The target is a bacterial thioredoxin-dependent peroxiredoxin.

Target sequence: MDKVQPITCVATSDLTVNIPDTQGRNIVLYFYPKDATPGCTTEGQDFRDNHQAFVDANSVIYGVSKDDLAKHEKFKAKQEFPFELIADTEGELCEAFGVWQLKKFMGKEYMGIVRSTFVIDANGNVLKSWDKVKVKGHVDEVLAFVKTL

Starting binder sequence: EYDYDDPLFYYFRLYLRRVIRQGSPAERALARRLLARLDAAAGGPVEKQEAIVKELAADLERLRFHRDVFEEYARR

The predicted pose of the binder on its target:
């Protein structure tokens, strides 16, 4: 995927989110498998702890999973995330970005979100993507990239 | 290869801890060994992870892992 068609998504704080951003910011869109699990919590905390640096780099962060809005509100509140979480309950956004894939665990197959991150400019261009993300060090890599923009 | 940041590893550990609390003596002993192996494998070399997966797969059949862990994942 190299260009995103405009889409409006439901998010926490009773907000809707436009992709690409209508205010001219870069969007850091990160997809994670499931709210309130250790890897997903650490990833969100890493984005939280670097949030001002993303703001300074003209970037807005959104996290995406298929958890519903109620679960997202609890996760955001507990972790004190300063950014919004998109509730992709029907999977439209996950499908559009190709992150809903067949995965394996202990010899069994299941559908799940492959941990991924996309940086999207105000014109809808995907400037960079990370596939099959390992959480350690990832947010630093994303921040370093957005600072070059 | 297994993604140790995947929530299924978290739910698998929760399942093993429940077996440790509520299982038969044999099930509890097996669950403790598997939990220790899973924790030792986190972030380790691929070859070590593959060997542990083979061992875990055999032991997981005894614990009915597939049904219980996937049901927990889907429920949450």
């Amino acid at each position: 995927m190299d260009k995103v068609q405009p889409i409006t998504c439901v998010a926490t704080s009773d907000l809707t989110v436009n992709i690409p951003d209508t205010q001219g910011r870069n969007i850091v869109l990160y997809f994670y498998p499931k709210d309130a699990t250790p890897g997903c919590t650490t990833e969100g905390q890493d984005f939280r702890d670097n949030h001002q640096a993303f703001v300074d780099a003209n970037s807005v962060i959104y996290g995406v999973s298929k958890d519903d809005l109620a679960k997202h509100e609890k996760f955001k509140a507990k972790q004190e995330f300063p950014f919004e979480l998109i509730a992709d309950t029907e999977g439209e956004l996950c499908e559009a970005f190709g992150v809903w894939q067949l995965k394996k665990f202990m010899g069994k197959e299941y559908m799940g979100i492959v941990r991924s991150t996309f940086v999207i400019d105000a014109n809808g261009n995907v400037l960079k993507s990370w596939d099959k993300v390992k959480v350690k060090g990832h947010v630093d890599e994303v921040l370093a990239f957005v600072k070059t923009l | 290869e297994y993604d140790y940041d995947d929530p299924l590893f978290y739910y698998f550990r929760l399942y093993l801890r429940r077996v440790i609390r509520q299982g038969s003596p044999a099930e509890r002993a097996l669950a403790r060994r598997l939990l220790a192996r899973l924790d030792a494998a986190a972030g380790g070399p691929v070859e070590k992870q593959e060997a542990i997966v083979k061992e875990l797969a055999a032991d997981l059949e005894r614990l009915r892992f597939h049904r219980d862990v996937f049901e927990e994942y889907a429920r949450r």

All structures and binding outcomes described here are computed predictions, not experimental measurements.

What happens when the starting binder takes D5E/L8A/S24P/H66F? Its loop residue D5 hydrogen-bonds with target R115 and V135, L8 in helix 1 rests on target F105 and Y110, and H66 in helix 4 bonds to the backbone of target M106. S24 has no lasting contact. The variant ranks far lower and cannot be placed reliably on the target. No single mutation can be blamed.

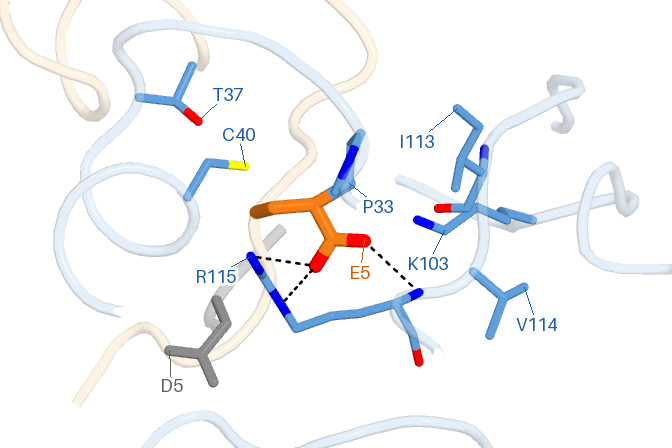
D5E near target T37, K103 and R115, with the old side chain gray, the new one orange and target residues blue. The close-ups each come from a single predicted structure, whose polar contacts are dashed; the discussion ignores those that don't recur across predictions.

How does P7Y/Y10A/L60F/R76I compare with the start? In helix 1, P7 nestles against target P33, K34 and T37, and Y10 against target P38. L60 touches target M106, and the terminal R76 makes backbone hydrogen bonds with target K34 and K71. This variant ranks lower, and its binding position is uncertain. Replacing a compact proline and removing a neighboring ring may spoil the fit of helix 1, though neither change is tested alone.

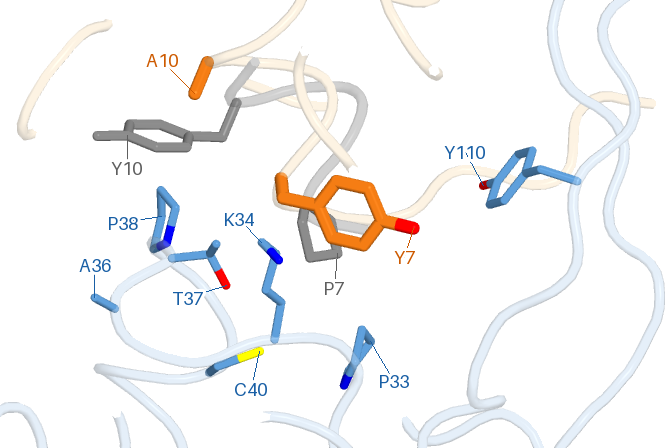
P7Y/Y10A beside target P33, K34, T37 and P38.

What about L8F/L56F/F65M/Y73R? L8 and F65 both touch target F105, Y73 in helix 4 lies against target K34, and L56 has no steady partner. The result ranks lower than the start, with no dependable arrangement of the complex. Crowding at position 8 or a positive charge beside the target lysine could be responsible.

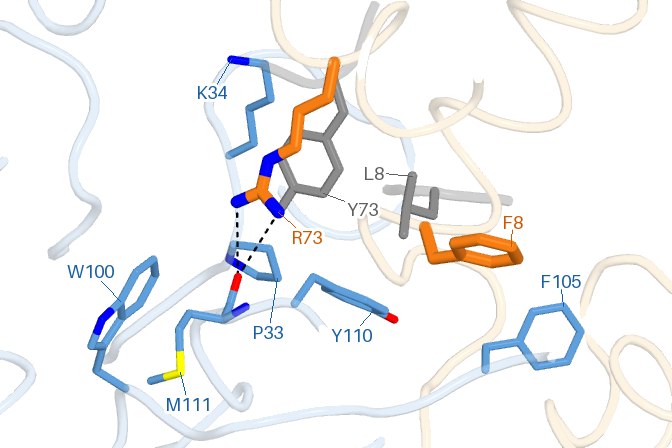
L8F/Y73R with target K34, F105 and Y110.

Does V69I matter, at a helix 4 position with no stable target contact? The ranking stays about level with the start. Isoleucine makes no lasting contact either, so its extra carbon seems to have nothing to engage in this arrangement.

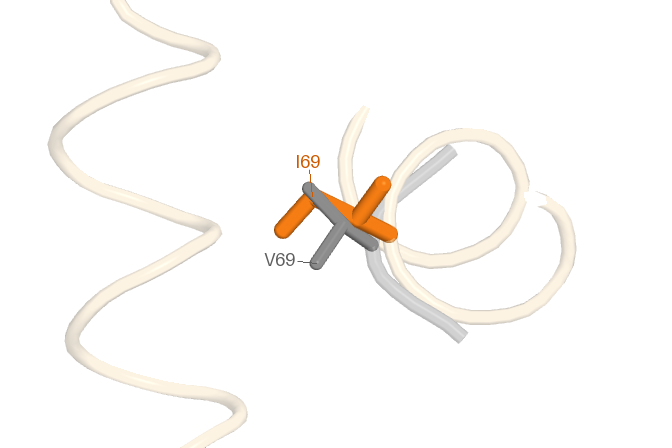
V69I, with no target residue close enough to show.

What does Y2M do in the binder's opening loop, where Y2 lies on target F105 and M106 and hydrogen-bonds to the latter's backbone? It ranks about the same. Methionine only grazes target M106 and K134, while binder F9 loses M106 and binder F70 gains F105. The tyrosine's contacts appear dispensable here.

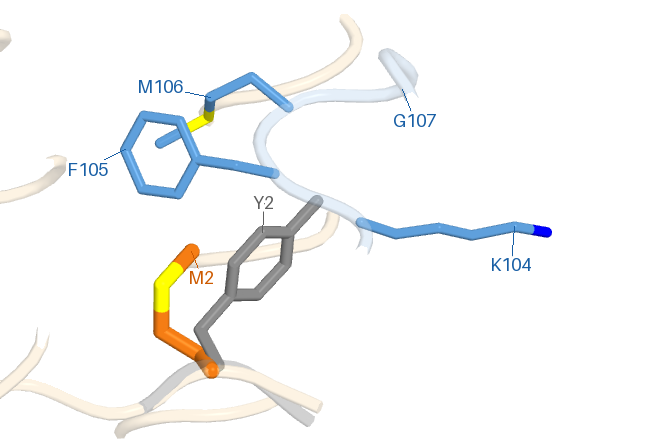
Y2M near target F105 and M106.

How does L8E/F9L/K48R/H66F fare? L8 touches target F105 and Y110, its neighbor F9 touches target F105 and M106, H66 meets target M106 and K108, and K48 has no steady contact. The ranking hardly moves, and the start remains the current lead. The binder shifts, with E8 forming a salt bridge to target K103 and a hydrogen bond to target Y110, while L9 keeps F105. The hydrogen bonds from binder D6 to Y110 and from H66 to M106 disappear, so gains and losses may cancel.

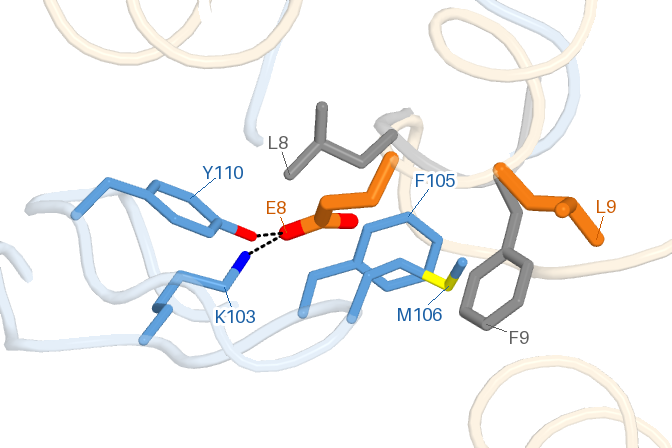
L8E/F9L with target K103, F105, M106 and Y110.

What does L8A do alone, shortening the side chain that meets target F105 and Y110? It ranks roughly level with the start. Alanine keeps F105 but loses Y110, and binder F9 and F65 come away from target M106. Leucine's bulk is apparently unnecessary.

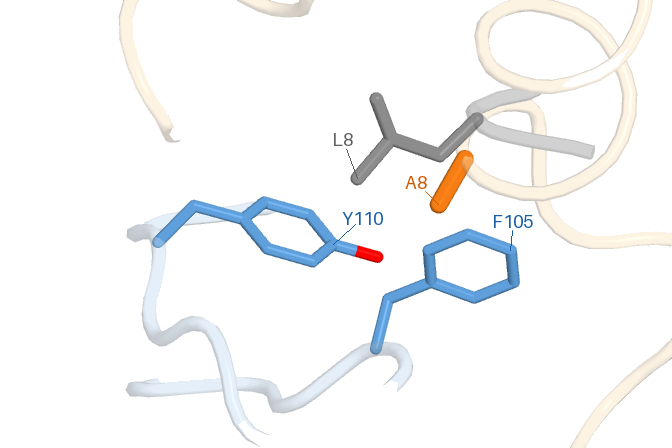
L8A beside target F105 and Y110.

Where does D5E/F12Q/Q49D/V69I land? D5 holds target R115 and V135, F12 in helix 1 touches target F105, and neither Q49 nor V69 has a steady partner. This variant ranks higher and becomes the current lead, with all four mutations carried forward. E5 keeps the backbone hydrogen bonds and adds a salt bridge to R115, plausibly through its longer reach. Q12 leaves F105, and D49 only brushes target K78. The binder repositions, bringing I69 against target F105, M106 and K108, and I52 against target A36. The credit cannot be divided, though V69I alone makes no difference to the start.

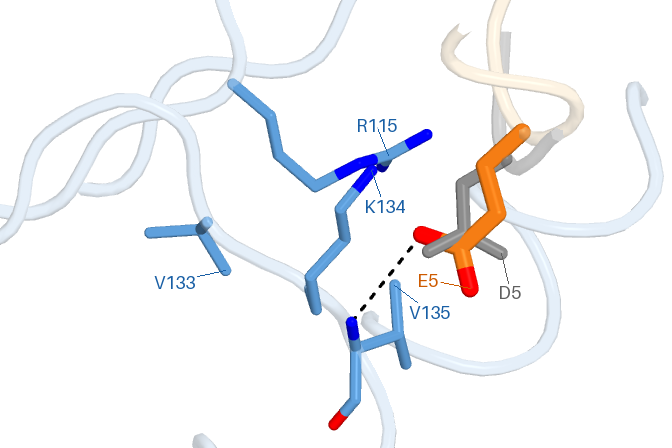
D5E with target R115, K134 and V135.

What is the effect of I52V, which trims the helix 3 residue now touching target A36? The variant ranks far lower than the current lead. Valine loses A36, the binder shifts, and binder I69 separates from target F105. The small contact may help set this orientation, although the missing carbon could also matter within the binder's fold.

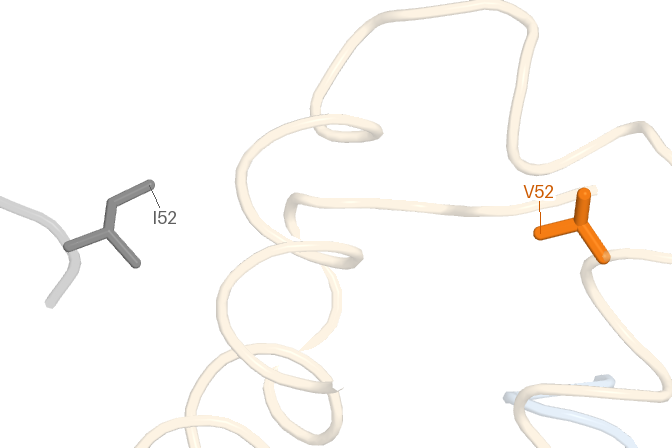
I52V, with the old binder laid onto the new pose and no target residue near enough to draw.

How does the lead respond to L8F/F9Y/R13Q/F65L? L8 and F9 touch target F105, F65 lies against target K108 and Y110, and R13 has no lasting contact. It ranks far lower. F8 and Y9 still reach F105, but L65 loses its partners, and the displaced binder gives up the contacts of I52 with target A36 and I69 with target F105. Larger groups in helix 1 and a smaller one in helix 4 may unseat it.

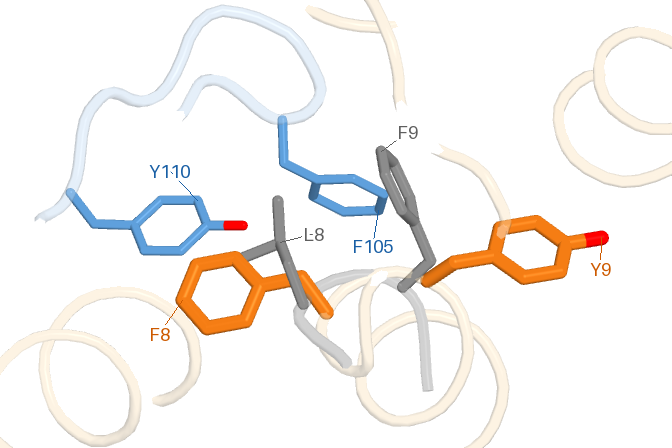
L8F/F9Y beside target F105 and Y110.

What follows from E5D/D6E/R13H/E72R? E5 pairs with target R115, the adjacent D6 pairs with target K103 and hydrogen-bonds to target Y110, and R13 and E72 lack steady partners. The variant ranks far lower, and no reliable complex emerges. Both loop positions stay acidic, so side-chain length may matter, but the other mutations cloud that inference.

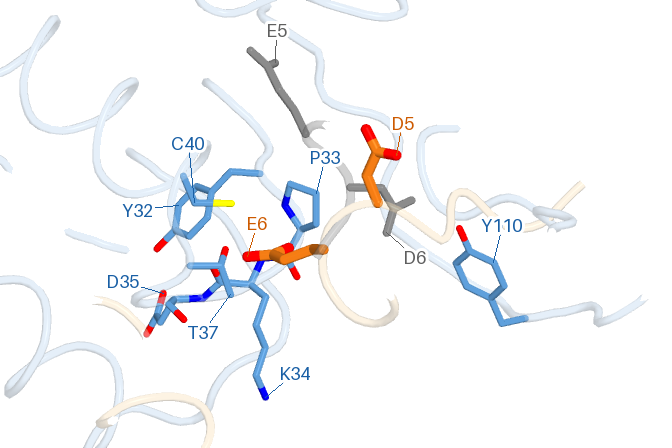
E5D/D6E near target P33, T37 and Y110, with the variant laid onto the earlier design's pose.

What does E5W make of the site where glutamate meets target R115 and V135? It ranks far lower, with the binder's placement unresolved. Tryptophan cannot form the salt bridge, and its bulk probably disturbs the loop's backbone hydrogen bonds.

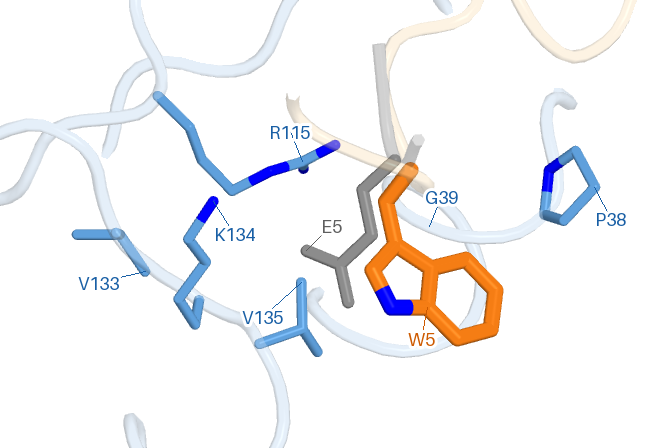
E5W among target G39, R115 and V135.

How much does F9Y matter, adding a hydroxyl to the ring that touches target F105? The variant ranks far below the current lead and has no trustworthy placement. Since a variant with leucine here holds its rank, the position may favor a purely nonpolar side chain.

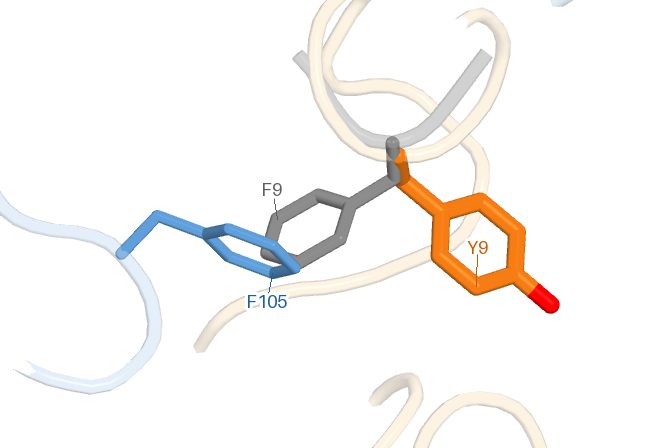
F9Y next to target F105.

What does D6E do by itself to the residue linking target K103 and Y110? It too ranks far lower, leaving the complex uncertain. The charge is unchanged, which points to geometry. Aspartate just before a helix often caps it, and the longer glutamate may serve poorly both there and at the interface. This mutation could be enough to explain the earlier variant containing it.

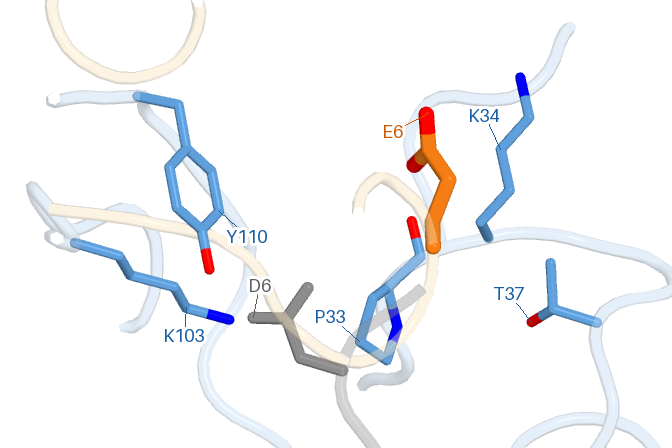
D6E near target K103 and Y110, with the variant laid onto the earlier design's pose.

What does L8A do in the current lead, where leucine still touches target F105 and Y110? The variant ranks far higher and becomes the new lead, so A8 is kept. Alanine now contacts both rings, and binder L34 in helix 2 reaches target M106 as binder Y73 leaves it. A small side chain may let the repositioned helix 1 settle closer. The same mutation is neutral in the starting design, so its value depends on the surrounding sequence.

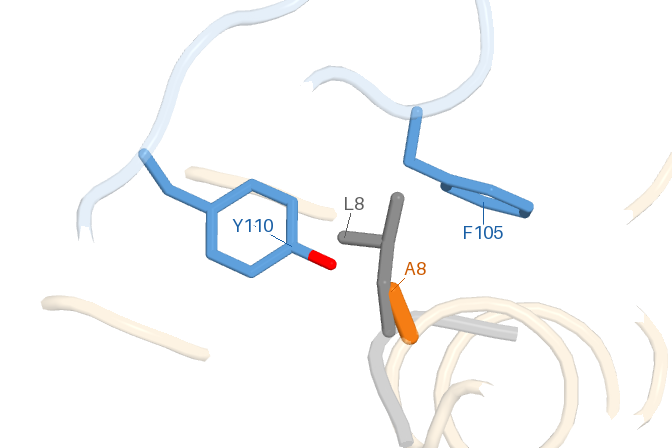
L8A against target F105 and Y110.

How does Q12Y compare, given that Q12 touches target F105 in this lead? It ranks far lower. Tyrosine also touches F105, but binder F65 loses that ring and binder L34 loses target M106. The larger residue may keep its neighbors from closing around this patch.

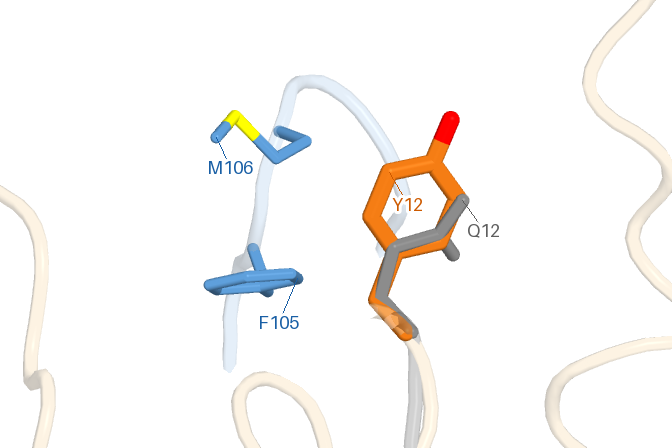
Q12Y near target F105 and M106.

What comes of Y11W, at a helix 1 position that only skims target K34 and T37? The ranking falls far lower, and the binder finds no convincing position. Such slight contacts do not explain the drop, though tryptophan may simply need more room.

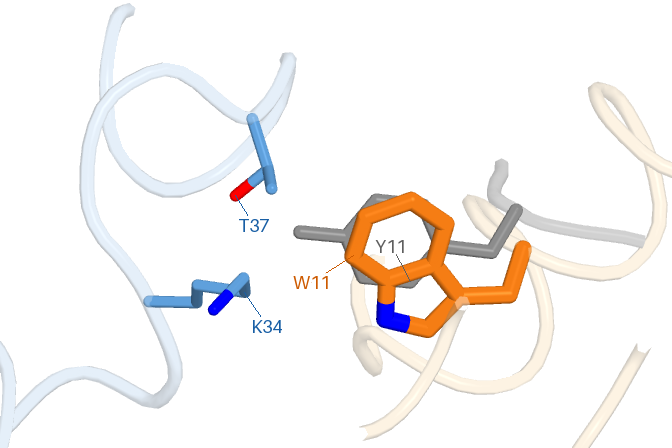
Y11W beside target K34 and T37.

How does E5Y/Q12Y/G44A/R62W turn out? E5 contacts target R115, K134 and V135, Q12 touches target F105, G44 has no steady partner, and R62 in helix 4 sits near the like-charged target K34. This variant ranks far lower than the current lead. Y5 reaches target G39 and keeps its backbone bond with R115, but loses the hydrogen bond to V135. Y12 touches target F105 and M106, W62 meets target Y110, and binder L34 again loses M106. Q12Y alone causes a large drop, so the effects of the others remain unclear.

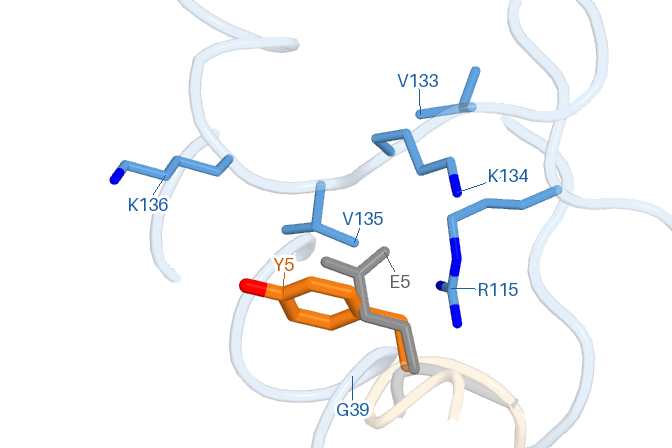
E5Y with target G39, R115, K134 and V135.

The best design overall carries D5E/L8A/F12Q/Q49D/V69I. It ranks far higher than the start, and its interface is predicted with confidence.

Final binder sequence: EYDYEDPAFYYQRLYLRRVIRQGSPAERALARRLLARLDAAAGGPVEKDEAIVKELAADLERLRFHRDIFEEYARR

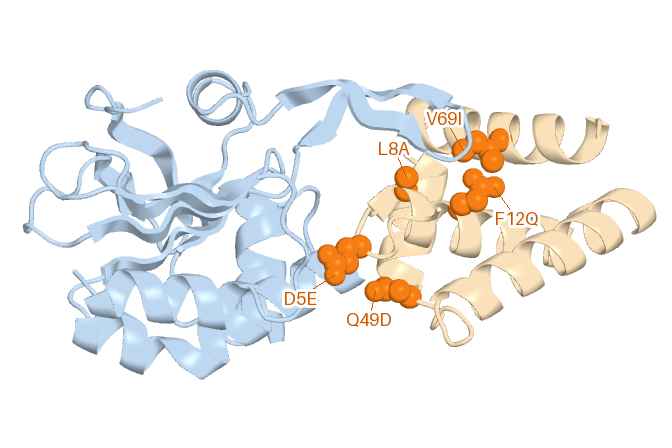
The final complex, with the target pale blue, the binder pale orange and side chains that differ from the start as orange spheres.

The predictions favor a binder that surrounds target F105, M106 and Y110 with closely fitted, mostly nonpolar groups: a small A8, a hydroxyl-free F9, and F65 and I69 from helix 4, with the modest Q12 alongside. They also favor an acidic opening loop, with D3 facing target K134, E5 hydrogen-bonding to target R115 and V135, and the short D6 holding target K103 and Y110. Binder P7 and Y10 cover the target's P33 to P38 stretch, binder E55 pairs with target K34 and K71, and position 52 does better as isoleucine than as valine. The changes to avoid are tryptophan at binder position 5 or 11, glutamate at 6, and tyrosine at 9 or 12. On this target, exact fit appears to count for more than added bulk.